A binder for this site on a DUF3806 domain-containing protein from an Alphaproteobacteria bacterium faces a problem of mixed chemistry. Acidic and basic side chains are scattered across helices, strands and loops, with a few tyrosines and aliphatic residues among them, and polar groups that are shielded from water need new partners.

The target sequence is: MQALTKDDLARLETARMVVSDLVRAQLGDAAASSIDLAVLQTLLDRKVPAPDETYKLQCMGIVFGDLLCARTRFEWRIVDDEYGRDPTLVYSGKAFQFNVLTAISKRVENGEDIDLVDMADWALERAEAGAGAEVH

The starting design, a helical minibinder of 78 residues, is: QTLEEEIRRLREYQERRRQNFFAAIAREVERAQSGGGPPGVSAAERWNLIRNIIRDMLRDTVEFLERMAEIVARHLAQ

Co-folded model of the target and the binder:
């Protein structure tokens, strides 16, 4: 696992701007300046972005990751493995990894309903369980 | 449910997901070939998009096989 480079940080910032624009268009400037899970959930309930807008859906995943990092011990790291090099959430001091880039897009593209609060709770529960599960 | 019913439902579910992954890959490849996609998305970013879909499809396939094994194991234990 590696720290994010300047290019990686710029990629995340571009995604934040994309999502802010989506929020502003749907809910106005006040919502766009204070994006939380409820705001993201409202966009998804309205089918914004559309299911075929893969890039924008992955931008939504990045902002969802930001919200987890702001409230929990999740941190952005670069994971470079046999599946590729991606910004990923890692739980501080644990091995648990959460690929948020496609967490939203794959569900929307498969016609599945999403509950971001449930997804966040699931991720945190898995990360905390990993903290207590180390065995010799 | 019978073993046959559970297997059929899991296979049907997996086939729909597989079709959706293939459609997403094909769509993004077409966008990349037409010099398109969202404005301001670099060629490297377009490749990252497609690679992430393939990565998810690989993980989804592993999960399908694990669920199939679980169903079979449960029925053999009955």
């Amino acid at each position: 696992m590696q720290a994010l480079t300047k290019d990686d940080l710029a990629r995340l910032e571009t995604a934040r701007m994309v999502v802010s624009d989506l929020v502003r268009a749907q809910l106005g400037d006040a919502a766009a300046s204070s994006i939380d899970l409820a705001v993201l959930q409202t966009l998804l309930d309205r089918k914004v972005p559309a299911p075929d807008e893969t890039y924008k859906l992955q931008c939504m995943g990045i902002v969802f990751g930001d919200l987890l990092c702001a409230r929990t011990r999740f941190e952005w790291r670069i994971v470079d493995d046999e599946y590729g090099r991606d910004p990923t959430l890692v739980y501080s001091g644990k091995a648990f990894q959460f690929n948020v880039l496609t967490a939203i897009s794959k569900r929307v593209e498969n016609g599945e309903d999403i509950d971001l609060v449930d997804m966040a709770d699931w991720a945190l529960e898995r990360a905390e369980a990993g903290a207590g599960a180390e065995v010799h | 449910q019978t073993l046959e019913e559970e297997i059929r439902r899991l296979r049907e579910y997996q086939e729909r997901r597989r079709q959706n992954f293939f459609a997403a890959i094909a769509r993004e490849v077409e966008r990349a070939q037409s010099g398109g996609g969202p404005p301001g998305v670099s060629a490297a970013e377009r490749w990252n998009l497609i690679r992430n879909i393939i990565r998810d499809m690989l993980r989804d396939t592993v999960e399908f096989l694990e669920r199939m094994a679980e169903i079979v194991a449960r029925h053999l234990a009955q």

All structures and outcomes here are computed, so each change in binding is a prediction and not a measurement. Every candidate is made from the current lead, the best design so far, and is compared with it.

What happens when the starting binder receives arginine in place of Phe21 and aspartate in place of Glu45?

The modelled interface improves, and this candidate becomes the current lead. In the first helix, Phe21 only grazes target Asn110, whereas the arginine lies against target Lys106. In the second helix, position 45 gives up a faint contact with target Tyr55. The new packing may help, but neither mutation is tested alone.

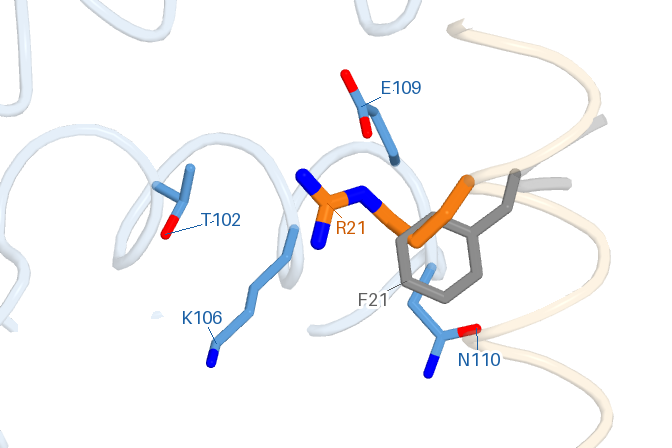
Arginine in place of Phe21 is shown with target Thr102, Lys106, Glu109 and Asn110, with the old side chain gray, the new one orange and target residues blue. Throughout, dashed lines are the polar contacts of just the one model drawn; the description keeps to bonds found in a majority of the models.

How does arginine in place of Leu58, in the second helix, fare?

It is predicted to boost binding and is carried forward. Both side chains rest against target Tyr83, and binder Arg51 gains a hydrogen bond to that tyrosine's backbone. Arginine plausibly preserves the packing through its long stem while its charged tip suits this acidic region.

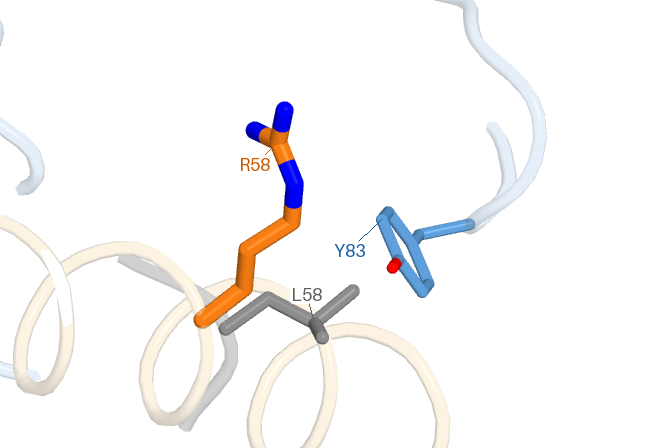
Arginine in place of Leu58 is shown with target Tyr83.

What follows from glycine in place of Arg17, in the first helix?

The modelled interface deteriorates, so arginine stays. Although close to like charges, Arg17 leans on target Lys106 and forms a salt bridge with target Glu112. Glycine merely brushes target Asn110. The lost contacts probably matter, and glycine may also loosen the helix.

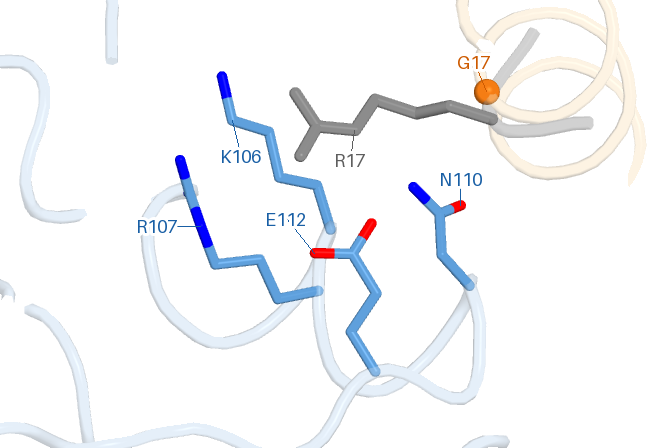
Glycine in place of Arg17 is shown with target Lys106, Arg107, Asn110 and Glu112.

What does methionine in place of Asp56 do in the second helix?

It is predicted to be strongly deleterious and is dropped. The aspartate hydrogen-bonds to target Asn99 and Thr102 and pairs with the charge of target Lys106. Methionine cannot play that polar role, a likely cause, although this candidate cannot be placed reliably enough to read its contacts.

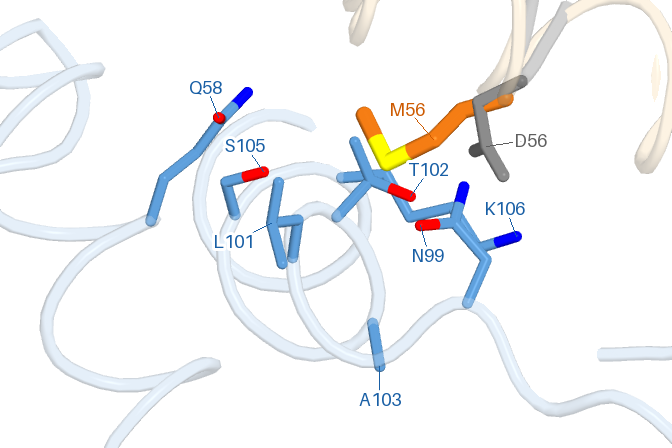
Methionine in place of Asp56 is overlaid on the earlier pose near target Asn99, Thr102 and Lys106.

How does lysine in place of the neighbouring Arg55 compare?

Predicted binding diminishes, and the current lead stands. Lysine retains salt bridges to target Asp81 and Asp86 and contact with target Tyr83, but lacks arginine's packing against target Val79 and Asp86. This suggests that the broad, flat guanidinium group offers more than charge.

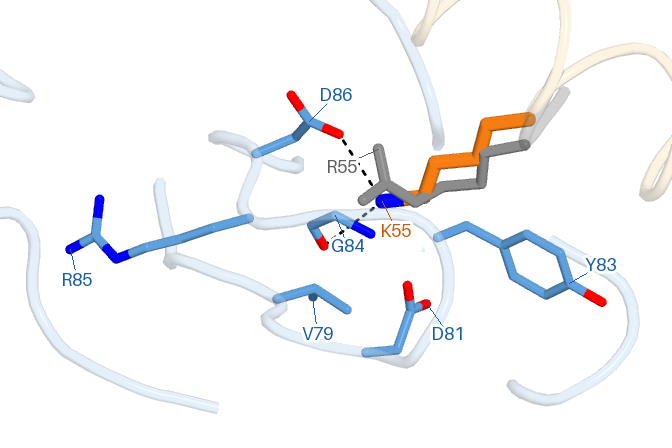
Lysine in place of Arg55 is shown with target Val79, Asp81, Tyr83 and Asp86.

What is the effect of valine in place of Glu63, farther along the second helix?

The mutation is predicted to be neutral and is not kept. Neither side chain makes a lasting contact with the target in this comparison, which fits the outcome.

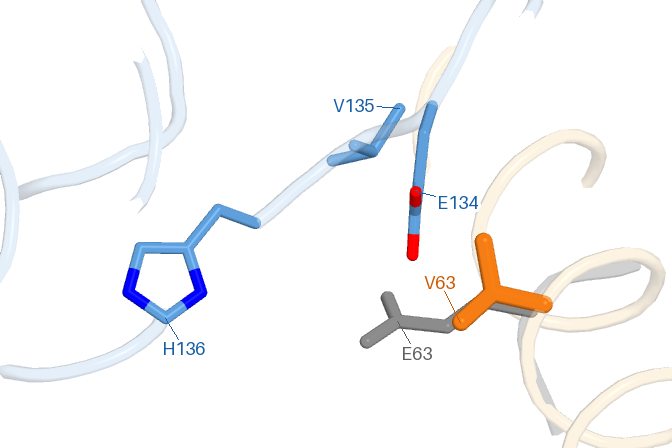
Valine in place of Glu63 is shown with target Glu134, Val135 and His136.

What comes of asparagine in place of Glu28, in the first helix?

It is predicted to diminish binding, so glutamate remains. Asparagine trades packing against target Thr54 for a hydrogen bond to it, while binder Arg27 loses its own bond to that threonine. The new bond apparently does not repay what is lost.

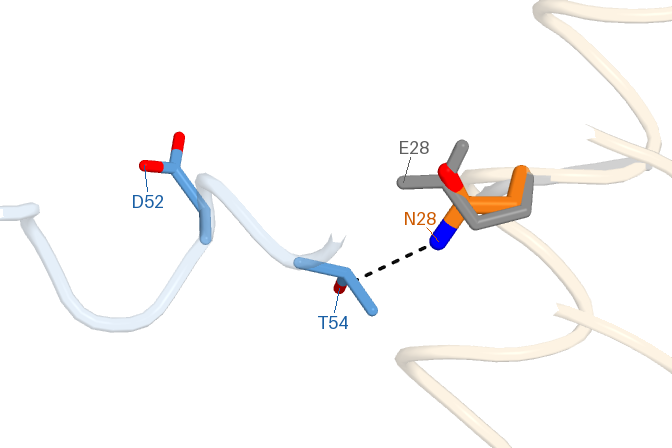
Asparagine in place of Glu28 is shown with target Asp52 and Thr54.

How does a candidate with arginine in place of Asn20 and tyrosine in place of Arg27 perform?

The modelled interface deteriorates sharply, and both first-helix mutations are discarded. In the current lead, Asn20 hydrogen-bonds to target Asn110 and the backbone of target Glu109, while Arg27 bonds to target Thr54 and the backbone of target Asp52. The candidate has no trustworthy bound arrangement, and the blame cannot be divided between its mutations.

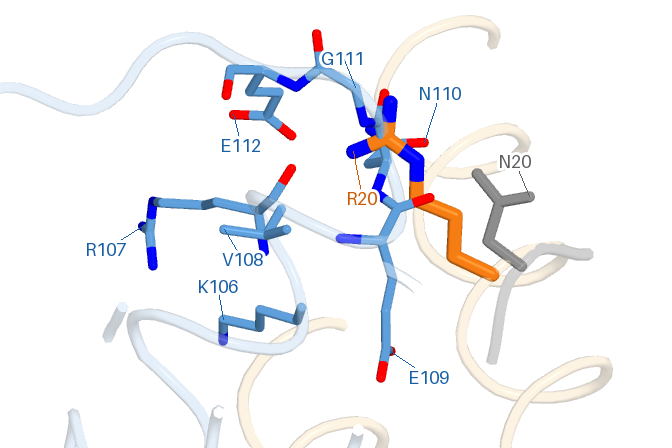
Arginine in place of Asn20 is overlaid on the earlier pose near target Glu109, Asn110 and Glu112.

What happens with serine in place of Arg17?

This is predicted to be deleterious, and arginine is retained. Serine hydrogen-bonds to target Asn110 but provides neither the salt bridge to target Glu112 nor the packing against target Lys106. Taken with glycine, it suggests that this position needs reach and positive charge.

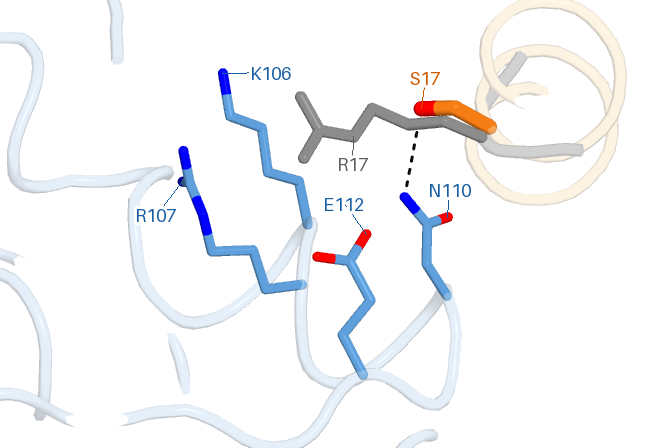
Serine in place of Arg17 is shown with target Lys106, Arg107, Asn110 and Glu112.

What results from tyrosine in place of both Arg27 and Arg31, in the first helix?

The pair is predicted to diminish binding greatly and is set aside. Both arginines hydrogen-bond to the backbone of target Asp52, and Arg31 also pairs with its charge. Uncharged rings may suit this acidic loop poorly, but the model is too uncertain to show where they sit.

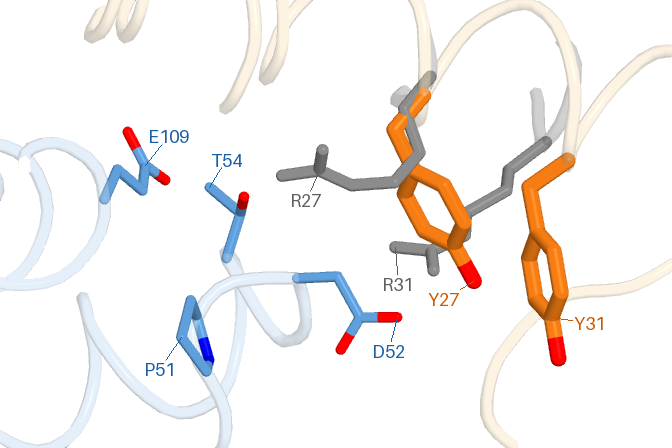
Tyrosines in place of Arg27 and Arg31 are overlaid on the earlier pose near target Pro51, Asp52, Thr54 and Glu109.

What does threonine in place of Asn52 do in the second helix?

It is predicted to be beneficial and joins the current lead. Like asparagine, it hydrogen-bonds to target Asp86 and sits against that residue and target Leu101. It also bonds to target Arg11 and touches target Gln58. A hydroxyl paired with a methyl group seems to suit this partly polar, partly greasy spot.

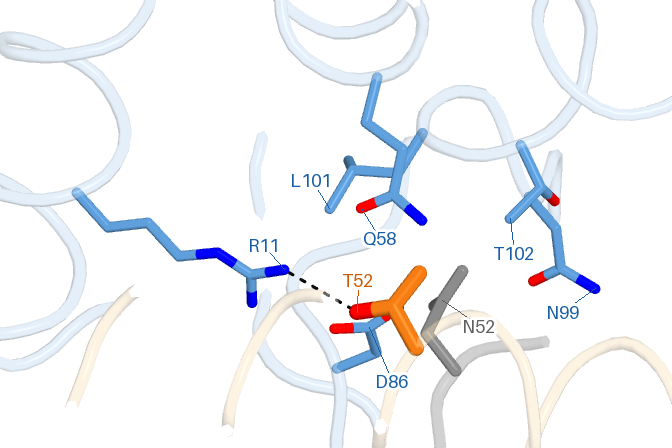
Threonine in place of Asn52 is shown with target Arg11, Gln58, Asp86 and Leu101.

How does threonine in place of Asp56 fare?

The modelled interface deteriorates severely, so aspartate stays. Threonine keeps the hydrogen bond to target Thr102 and touches target Lys106, but cannot form a salt bridge with it. Since methionine also removes the charge, the carboxylate is probably what counts.

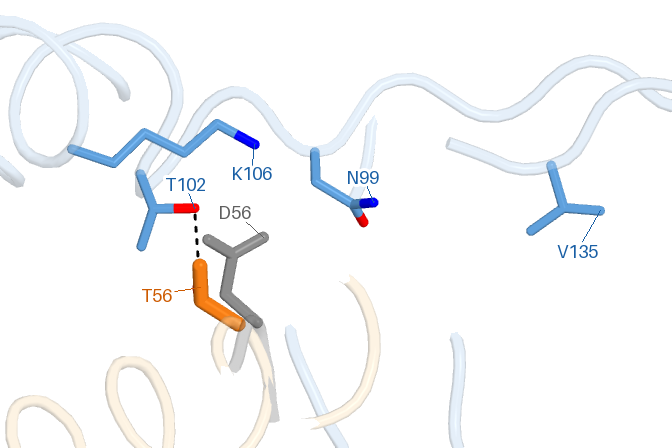
Threonine in place of Asp56 is shown with target Asn99, Thr102, Lys106 and Val135.

What follows from histidine in place of Pro38, in the loop between the helices?

Predicted binding is essentially unchanged, and proline is kept. Here proline only skims target Lys56 and histidine finds no steady partner, so little appears to be at stake.

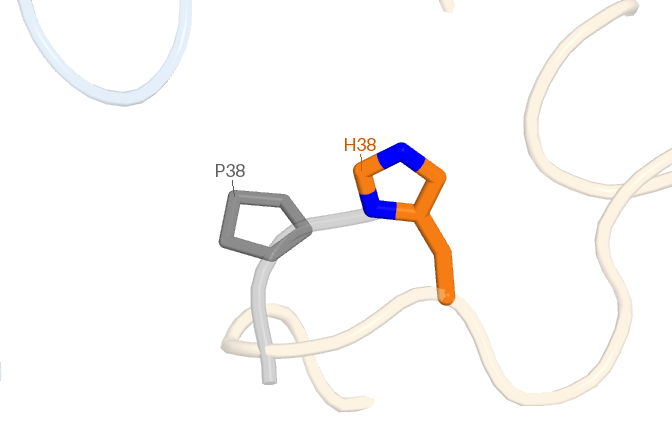
Histidine in place of Pro38 is shown with the old binder overlaid on the new pose.

What is the effect of lysine in place of both Arg55 and Arg59, in the second helix?

The combination is predicted to be deleterious and is not adopted. Lys55 keeps a salt bridge to target Asp81 but loses the hydrogen bond to target Asn99. Lys59 stays against target Tyr83 but no longer pairs with target Asp81. The mutation at 55 is already unfavorable alone in an earlier lead, so the cost at 59 is unresolved.

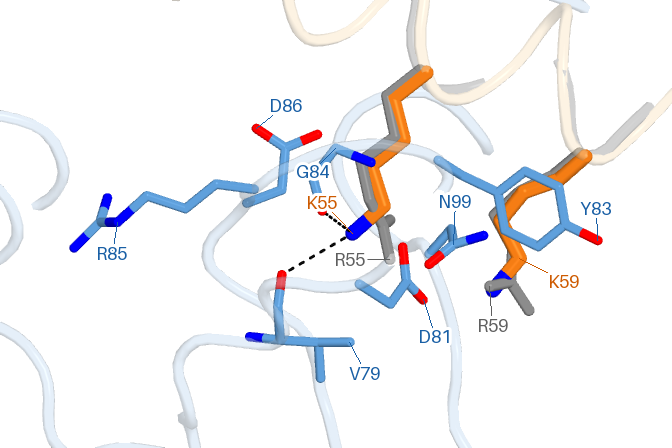
Lysines in place of Arg55 and Arg59 are shown with target Asp81, Tyr83, Asp86 and Asn99.

What comes of tyrosine in place of Arg46, early in the second helix?

The modelled interface improves, making this the current lead. Neither residue holds a steady contact with the target, so direct contacts do not explain the gain. The effect may be indirect: binder Glu28 gains hydrogen bonds to the backbone of target Thr54 and Tyr55, although binder Arg31 loses its salt bridge to target Asp52.

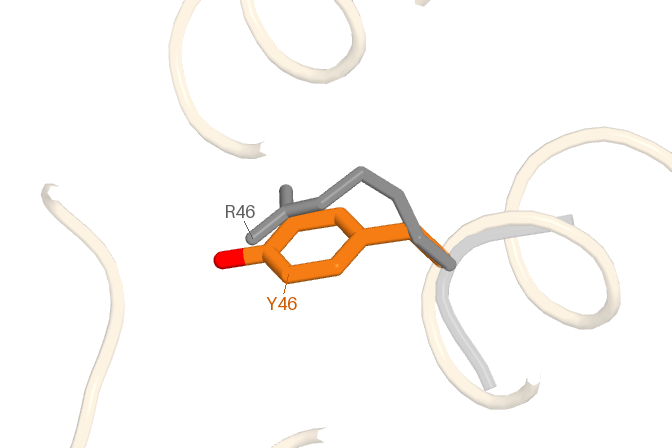
Tyrosine in place of Arg46 is shown in close-up.

How does tyrosine in place of Arg31 perform on its own?

It is predicted to diminish binding and is rejected. Arginine hydrogen-bonds to the backbone of target Asp52, which tyrosine scarcely reaches, and binder Glu28 loses its new bonds to the target backbone. Arg31 may help secure this end of the first helix.

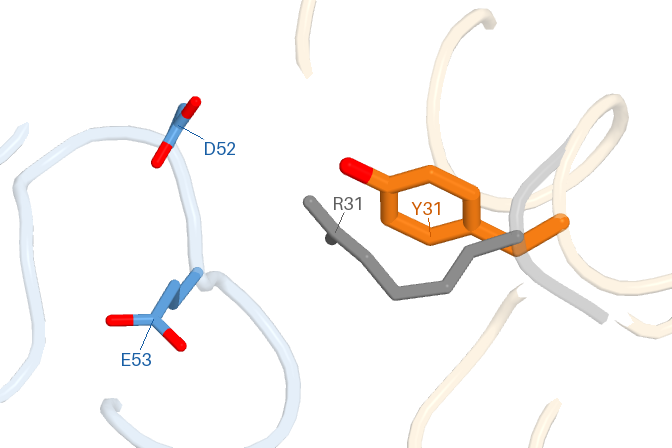
Tyrosine in place of Arg31 is shown with target Asp52 and Glu53.

What does asparagine in place of Leu49 do in the second helix?

It is predicted to be neutral, and leucine stays. Leucine nestles against target Thr54, Tyr55 and Gln58. Asparagine loses the first of these contacts but adds hydrogen bonding to the last, perhaps an even exchange.

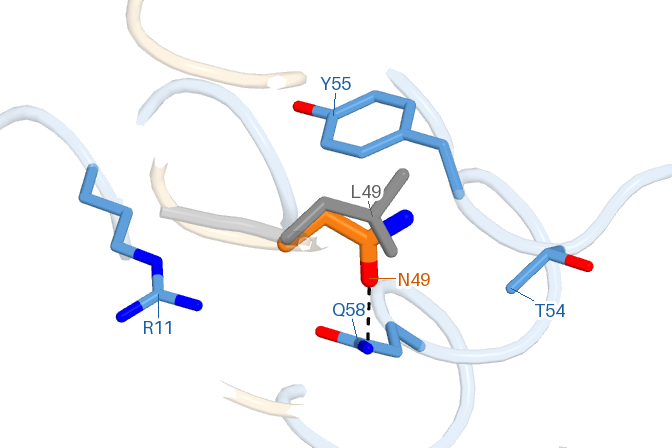
Asparagine in place of Leu49 is shown with target Arg11, Thr54, Tyr55 and Gln58.

The best design overall carries arginine in place of Phe21 and Leu58, aspartate in place of Glu45, tyrosine in place of Arg46 and threonine in place of Asn52. Its interface is confidently modelled, and its predicted binding is far better than that of the starting design.

Its sequence is: QTLEEEIRRLREYQERRRQNRFAAIAREVERAQSGGGPPGVSAADYWNLIRTIIRDMRRDTVEFLERMAEIVARHLAQ

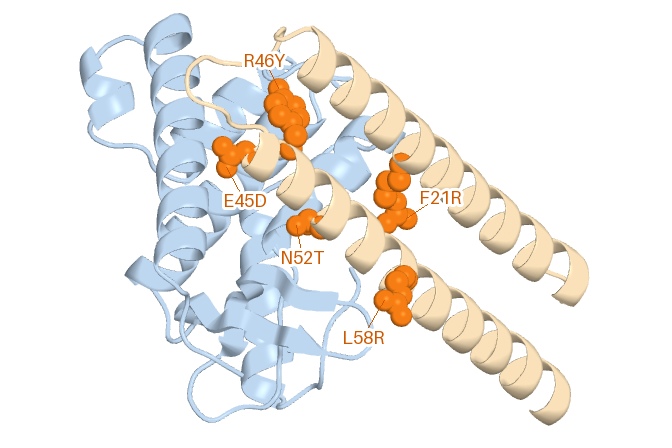
The final complex is shown with the target pale blue, the binder pale orange and side chains that differ from the start as orange spheres.

The predictions favor a binder that matches this target's charges locally. On the second helix, they favor aspartate at 56 for target Lys106 and Thr102, arginine at 55 for the region around target Asp81 and Tyr83, arginine at 58 against that tyrosine, and threonine at 52 between target Arg11, Asp86 and Leu101. On the first helix, they favor arginine at 17 for target Glu112, glutamate at 28 beside target Thr54, and arginine at 31 for the backbone of target Asp52.

Support for binder Asn20, Arg21, Arg27, Asp45 and Arg59 comes only from paired mutations, and Tyr46 is favored without a direct contact. Binder positions 38, 49 and 63 each tolerate the one replacement tried. The predictions argue most strongly against removing the charge at 56 and against the double mutations that put tyrosine at 27. They also disfavor small residues at 17, asparagine at 28, tyrosine at 31 and lysine as a stand-in for arginine at 55.